Student: The target is the MYB52-like transcription factor from Pentapetalae, possibly just one domain of it: MCTRGHWRPSEDEKLRELVEQYGPHNWNAIAEKLQGRSGKSCRLRWFNQLDPRINRSPFTEEEEERLLASHRIHGNRWSVIARLFPGRTDNAVKNHWHVIMARRSRESRI

The starting minibinder is: SAEAHWYEYRIRKIAEDEPGISDDELEALAAELLANFDDDMVREILRIFEEDEDDEDVKRRAIRVLRRILRRRARQ

Predicted complex (target, then binder):
């Protein structure tokens, strides 16, 4: 079964090749060379998952403190918060905030 | 550069995710995001928006905001 939101490894590899050739811009032209994907979908896949500048290391204690402090100011405005984290996507920032909250919930159970 | 495209994406994402954001707030956030970059980087990001084939409100707002940042820096 094919799901439109799920990117197969072959699609990811093709997108990497296209970005290497054409650069990470003009996403409608890139999408024309991928079957069944929109320019917006290609751009989102690249910057959320494939861009080699994405920092995949565990969040440091300093990053966690900054994330908590910025969430107190901005709430769930994840793209706004993510500006404070070079190399982190807004999804990575959001997901890690939930990890922190789950950890704190477990630790507060006494 | 790939770095400039990363920051173009980040600015665009804020504007897309926060449709009620004012130009003043978007400018403040973009200025913070770009605080450690020289004017050549900011001009490169601006050029990326200007050369984008899409004709959308988010693009036009980003161009306006980046031009305001450059004008402010020139006065300092």
């Amino acid at each position: 079964m094919c799901t439109r939101g799920h990117w197969r490894p072959s699609e990811d590899e093709k997108l990497r090749e296209l970005v290497e050739q054409y650069g990470p811009h003009n996403w409608n032209a890139i999408a024309e060379k991928l079957q069944g994907r929109s320019g917006k979908s290609c751009r989102l896949r690249w910057f959320n998952q494939l861009d080699p500048r994405i920092n995949r290391s565990p969040f440091t204690e300093e990053e966690e403190e900054r994330l908590l402090a910025s969430h107190r100011i901005h709430g769930n405005r994840w793209s706004v918060i993510a500006r404070l984290f070079p190399g982190r996507t807004d999804n990575a920032v959001k997901n890690h905030w939930h990890v922190i909250m789950a950890r704190r919930s477990r630790e507060s159970r006494i | 550069s790939a770095e400039a495209h990363w920051y173009e994406y980040r600015i665009r994402k804020i504007a897309e995710d926060e449709p009620g954001i004012s130009d003043d707030e978007l400018e403040a956030l973009a200025a913070e995001l770009l605080a450690n970059f020289d004017d050549d980087m900011v001009r490169e990001i601006l050029r990326i928006f200007e050369e984008d084939e899409d004709d959308e409100d988010v693009k036009r707002r980003a161009i306006r905001v980046l031009r305001r940042i450059l004008r402010r820096r020139a006065r300092q």

Tutor: All the structures and binding outcomes here are computational predictions, and none has been measured.

Student: What does Y9R in the binder do to the interaction?

Tutor: It is predicted to loosen it greatly. Y9, on the first helix, rests against the target's L44 and F47 and hydrogen-bonds to N48. With arginine, no reliable binding arrangement emerges. Losing an aromatic ring beside those nonpolar residues is a plausible cause, so the starting binder remains the working design.

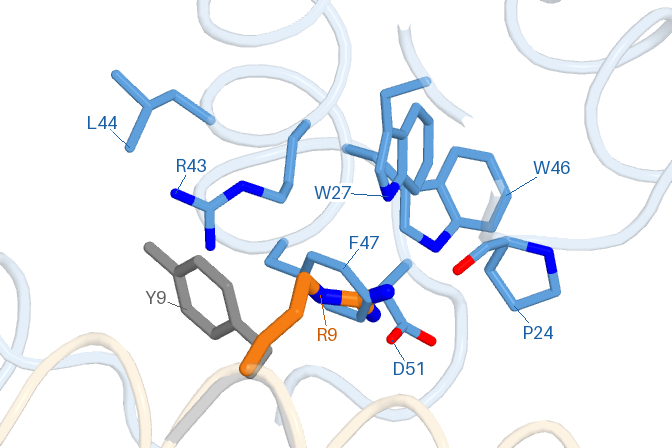
Y9R overlaid on the earlier pose near target L44 and F47, with the old side chain gray, the new one orange and target residues blue. Throughout, dashed lines are the polar contacts of just the one model drawn; a bond that most other predictions lack is treated as absent in the text.

Student: I'm deciding whether to order the L29R mutant. Does it bind better or worse than the working design?

Tutor: Far worse, by prediction. L29, on the second helix, lies against the target's V80 and R83, and the mutant has no dependable placement. Arginine probably fails because it replaces a greasy contact with a positive charge beside another arginine.

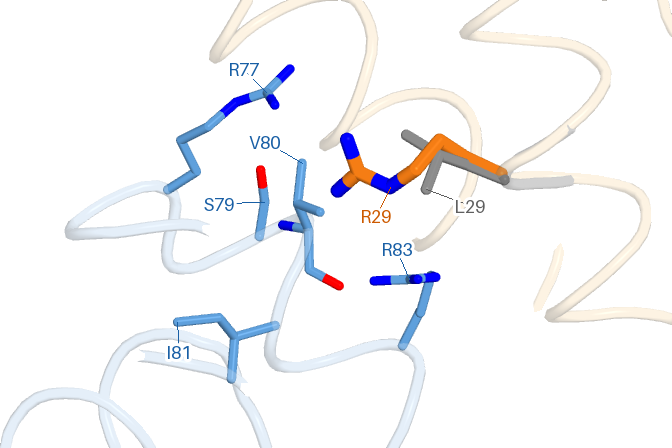
L29R overlaid on the earlier pose near target V80 and R83.

Student: Does L29W damage the interface?

Tutor: Yes, binding likely suffers badly, and again the complex is too uncertain to read. Tryptophan is hydrophobic but much bulkier than leucine, which suggests that space beside the target's V80 and R83 is limited.

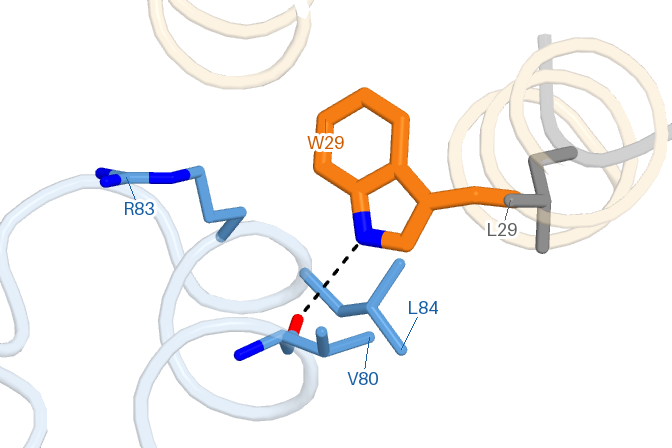
L29W with target V80, R83 and L84.

Student: What is the effect of H5Y?

Tutor: It is predicted to tighten the interaction. H5, early in the first helix, touches the target's P24 and H25 and hydrogen-bonds to the P24 backbone. Tyrosine gives up that bond but keeps both neighbours, and its larger ring may cover them better. The binder's R10 and I14 also gain contact with target R83. This becomes the working design.

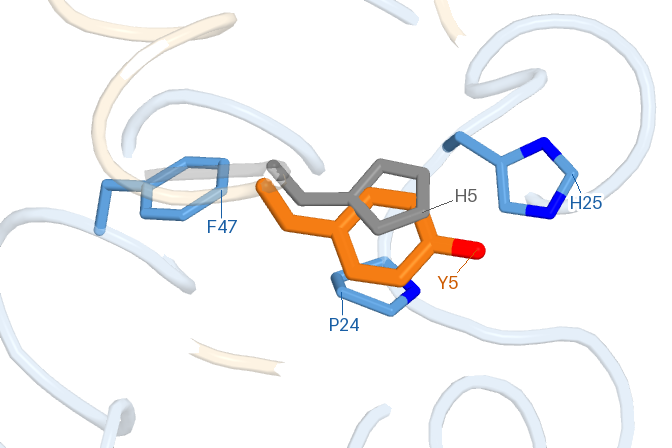
H5Y with target P24, H25 and F47.

Student: Would A2G with L33V bind better or worse?

Tutor: Better; predicted binding improves. A2's backbone hydrogen-bonds to target R53, which glycine only grazes. On the second helix, V33 meets target R83 as leucine did. The binder's L29 gains a backbone hydrogen bond to R83 and W6 reaches target R88, while R10 loses contacts with both. A smaller residue at 33 may let the helix settle differently, but neither mutation can take the credit alone. Both join the working design.

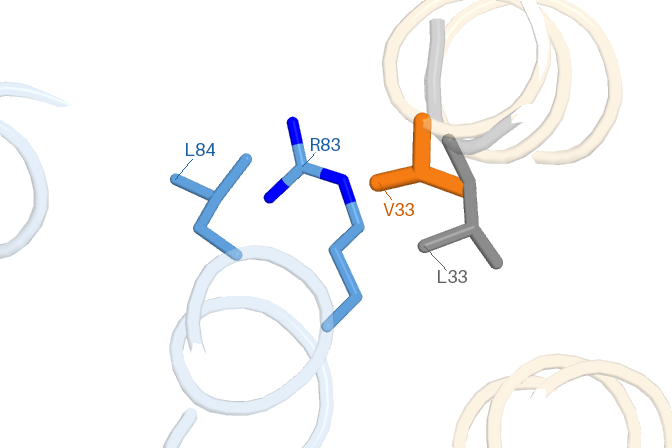
L33V with target R83 and L84.

Student: Can you tell me whether E18D with V33L harms the interface?

Tutor: Yes, it likely does severe harm. E18, in the loop after the first helix, touches the target's R77 and V80 and forms a salt bridge with R77. Aspartate, one carbon shorter, holds no lasting contact. The restored leucine still meets target R83, but the backbone bond from binder L29 disappears. Lost reach at 18 is a reasonable suspect, though either mutation could contribute.

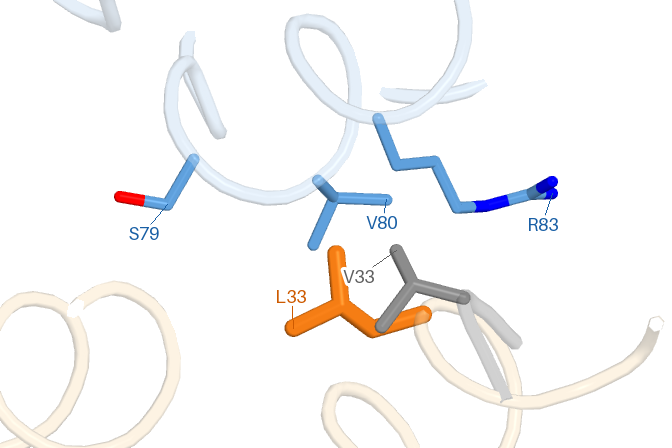
V33L near target V80 and R83, with the old binder overlaid on the new pose.

Student: What does I11A do?

Tutor: It tightens the modelled interaction. Neither isoleucine nor alanine at this first-helix position keeps contact with the target, so the effect is presumably indirect. The binder's W6 gains a hydrogen bond to target D51 and touches T89 in place of R88. Binder R10 bonds to the target's A82 backbone, and binder R12 no longer crowds the like-charged target R43. I11A is carried forward.

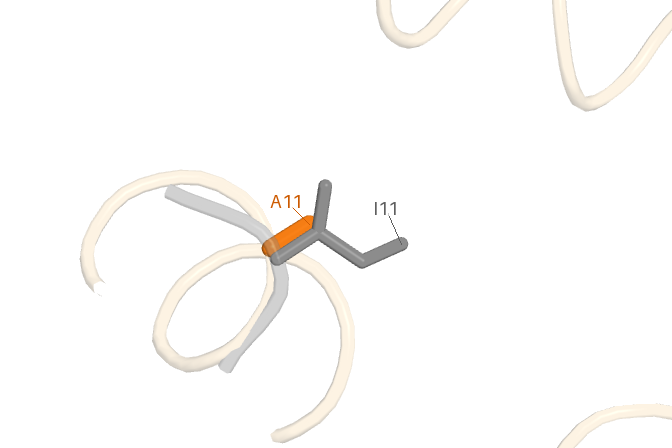
I11A, with no target residue close enough to be drawn.

Student: If I order W6Y, should I expect better or worse binding?

Tutor: Worse; predicted binding drops. W6, on the first helix, touches the target's F47, D51, R53, I54, G87 and T89 and hydrogen-bonds to D51. Tyrosine retains only F47. The site seems to need tryptophan's broad double ring and its NH donor, so W6 stays.

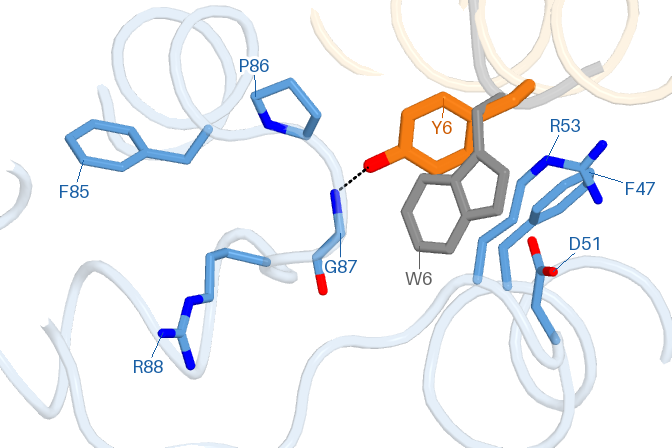
W6Y with target F47, D51, R53 and G87.

Student: Is K13R with L29E damaging?

Tutor: Yes, binding likely suffers greatly, with no trustworthy complex. K13, on the first helix, touches target S79 and forms a salt bridge with D90. Arginine preserves that charge, whereas glutamate at 29 puts a charge against target V80. The other substitutions at 29 make it the likelier culprit, but the effect of K13R alone is unknown.

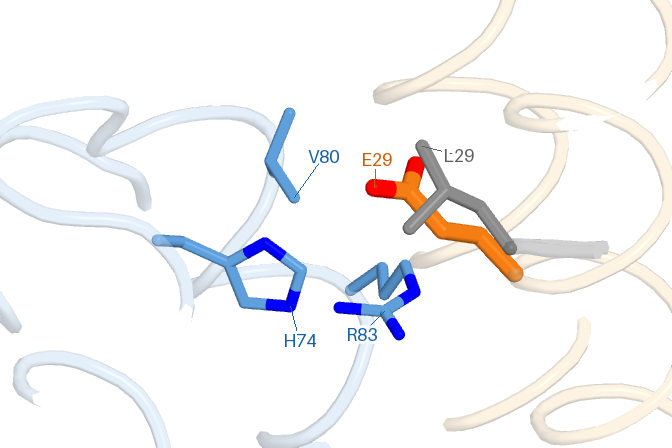
L29E overlaid on the earlier pose near target H74, V80 and R83.

Student: How does E32K affect the interaction?

Tutor: It is predicted to loosen it sharply. E32, on the second helix, forms a salt bridge with target R83 and leans on L84. Lysine keeps the L84 contact but loses the bridge, and binder L29 loses its backbone bond to R83. Turning attraction into repulsion probably explains the drop.

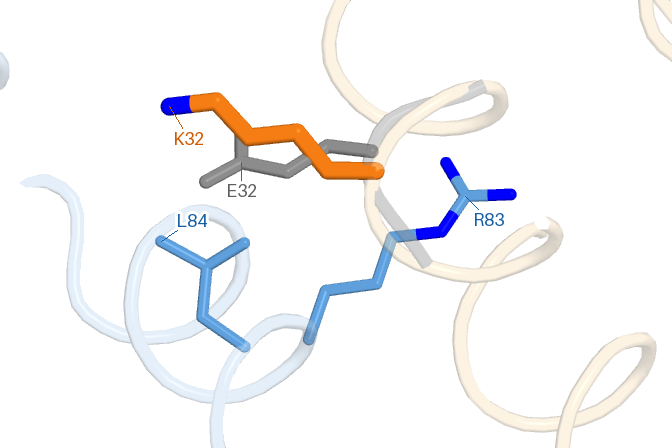
E32K with target R83 and L84.

Student: Is L29T a better or worse binder than the working design?

Tutor: Much worse in the prediction. Threonine still touches target V80 and hydrogen-bonds to R83, but no longer lies against R83 as leucine does. A polar bond apparently cannot replace that nonpolar surface. Together, the mutants at 29 suggest a need for a medium-sized hydrophobic side chain.

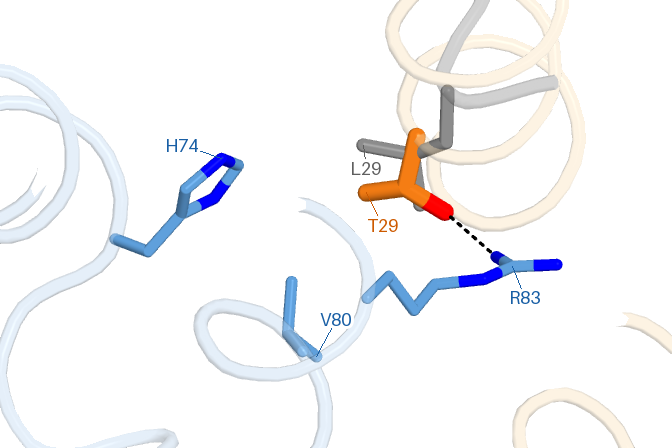
L29T with target H74, V80 and R83.

Student: Could E16D with E32T hurt the interface?

Tutor: Yes, binding likely suffers. E16, on the first helix, forms a salt bridge with target R43, while the shorter aspartate merely brushes K40. T32 hydrogen-bonds to target R83 but loses the salt bridge and the L84 contact. Both positions give up charge pairing, and their shares of the loss cannot be separated.

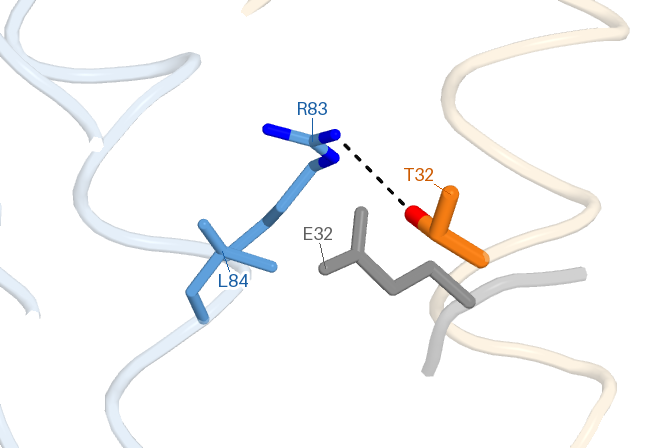
E32T with target R83 and L84.

Student: What happens with D52P?

Tutor: The predicted interaction loosens. D52, in the loop after the third helix, touches target N26 and hydrogen-bonds to its backbone. Proline makes no lasting contact, and the binder's E53 and D54 lose contacts with N26 too. Its rigid ring may reshape the loop, and a new bond from binder E51 to target H25 does not appear to compensate.

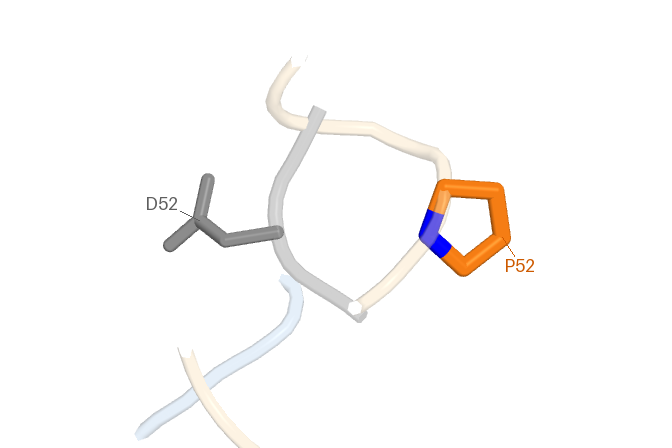
D52P with the old binder overlaid on the new pose and no target residue close enough to be drawn.

Student: I'm considering I14L with D17Y. Better or worse?

Tutor: Far worse by prediction, with no convincing placement. On the first helix, I14 nestles against the target's S79, V80 and R83, and D17 hydrogen-bonds to S79. Tyrosine would remove a negative charge near target D90, but it adds considerable bulk, while leucine changes the branching at 14. Either could spoil the fit.

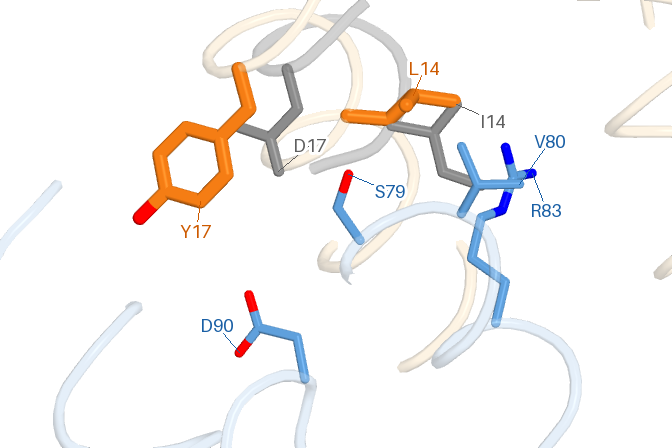
I14L and D17Y with target S79, V80, R83 and D90.

Student: Does R12A with V33L damage the interface?

Tutor: Yes, predicted binding collapses, and no reliable complex forms. R12, on the first helix, hardly reaches target R43, while V33 sits against target R83. These contacts don't explain so large a loss. Both mutants restoring leucine at 33 fare badly, which hints that valine suits this design, but each carries another mutation.

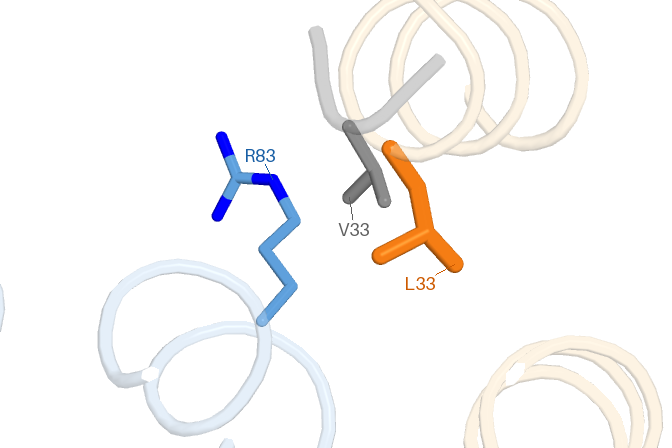
V33L with target R83.

Student: What does Y9R do in the current working design?

Tutor: It again loosens the predicted interaction greatly. Y9 now rests against the target's R43 and F47. Arginine keeps F47 and hydrogen-bonds to N48 but loses R43, and binder W6 loses its bond to target D51. An aromatic ring probably suits the space beside R43 better than another positive charge.

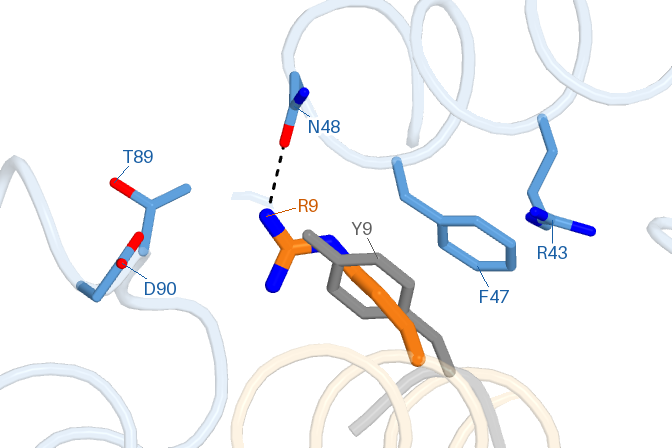
Y9R with target R43, F47 and N48.

Student: Would Y9L with E53D be better or worse to order?

Tutor: Much worse, as modelled. Leucine still touches the target's R43 and F47. In the binder's loop, E53 makes a backbone hydrogen bond to target N26, whereas aspartate only skims N28. Leucine may lack the flat surface tyrosine offers, consistent with Y9R, but the loop mutation could also be responsible.

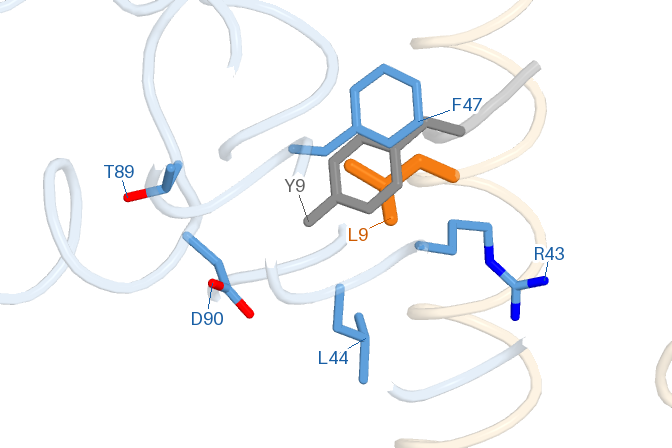
Y9L with target R43, L44 and F47.

Student: And does I14Q harm the interface?

Tutor: Yes, binding likely suffers heavily, and the mutant finds no dependable position. Glutamine puts a polar amide where isoleucine meets the target's S79, V80 and R83. That patch probably needs a well-fitted nonpolar side chain.

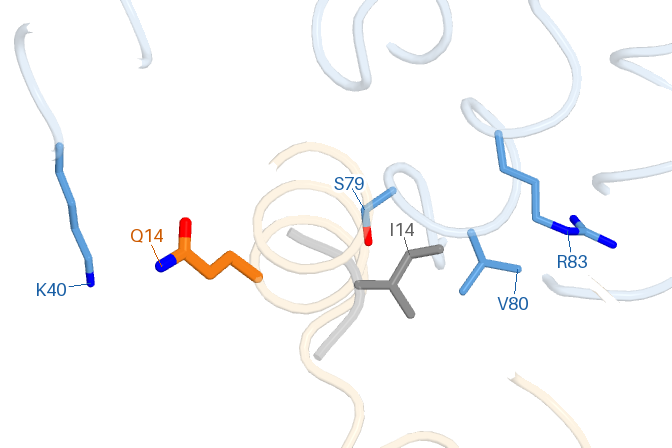
I14Q overlaid on the earlier pose near target S79, V80 and R83.

Student: Which design is best overall?

Tutor: The one carrying A2G, H5Y, I11A and L33V, which is predicted to bind far better than the start: SGEAYWYEYRARKIAEDEPGISDDELEALAAEVLANFDDDMVREILRIFEEDEDDEDVKRRAIRVLRRILRRRARQ

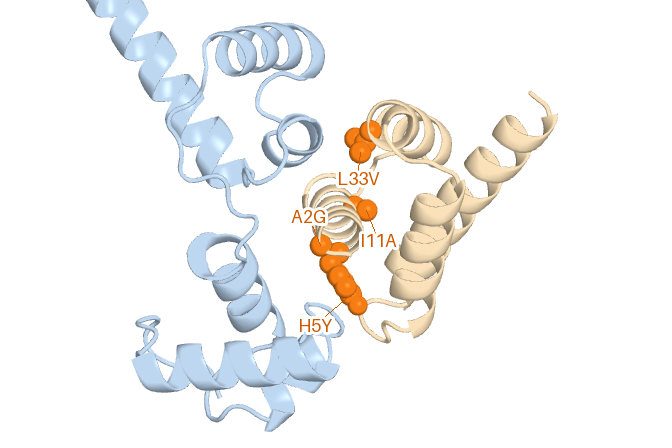
The final complex, with the target pale blue, the binder pale orange and side chains that differ from the start as orange spheres.

Student: So what does this target want from a binder?

Tutor: The predictions favor aromatics on the binder's first helix: Y5 against target P24 and H25, W6 spanning the site around F47 and D51, and Y9 beside R43 and F47. They favor fitted hydrophobics, I14 and L29, against target V80 and R83, with V33 nearby, and alanine over isoleucine at 11, away from direct contact.

Around that core, they favor glutamate at binder position 32 for target R83 and, less certainly, at 16 and 18 for R43 and R77. The best design also pairs K13 with target D90, bonds R10 to the target backbone, and holds target N26 with the D52 loop.

They argue against a smaller ring at 6, arginine at 9, glutamine at 14, bulky or polar residues at 29, a positive charge at 32, and proline at 52.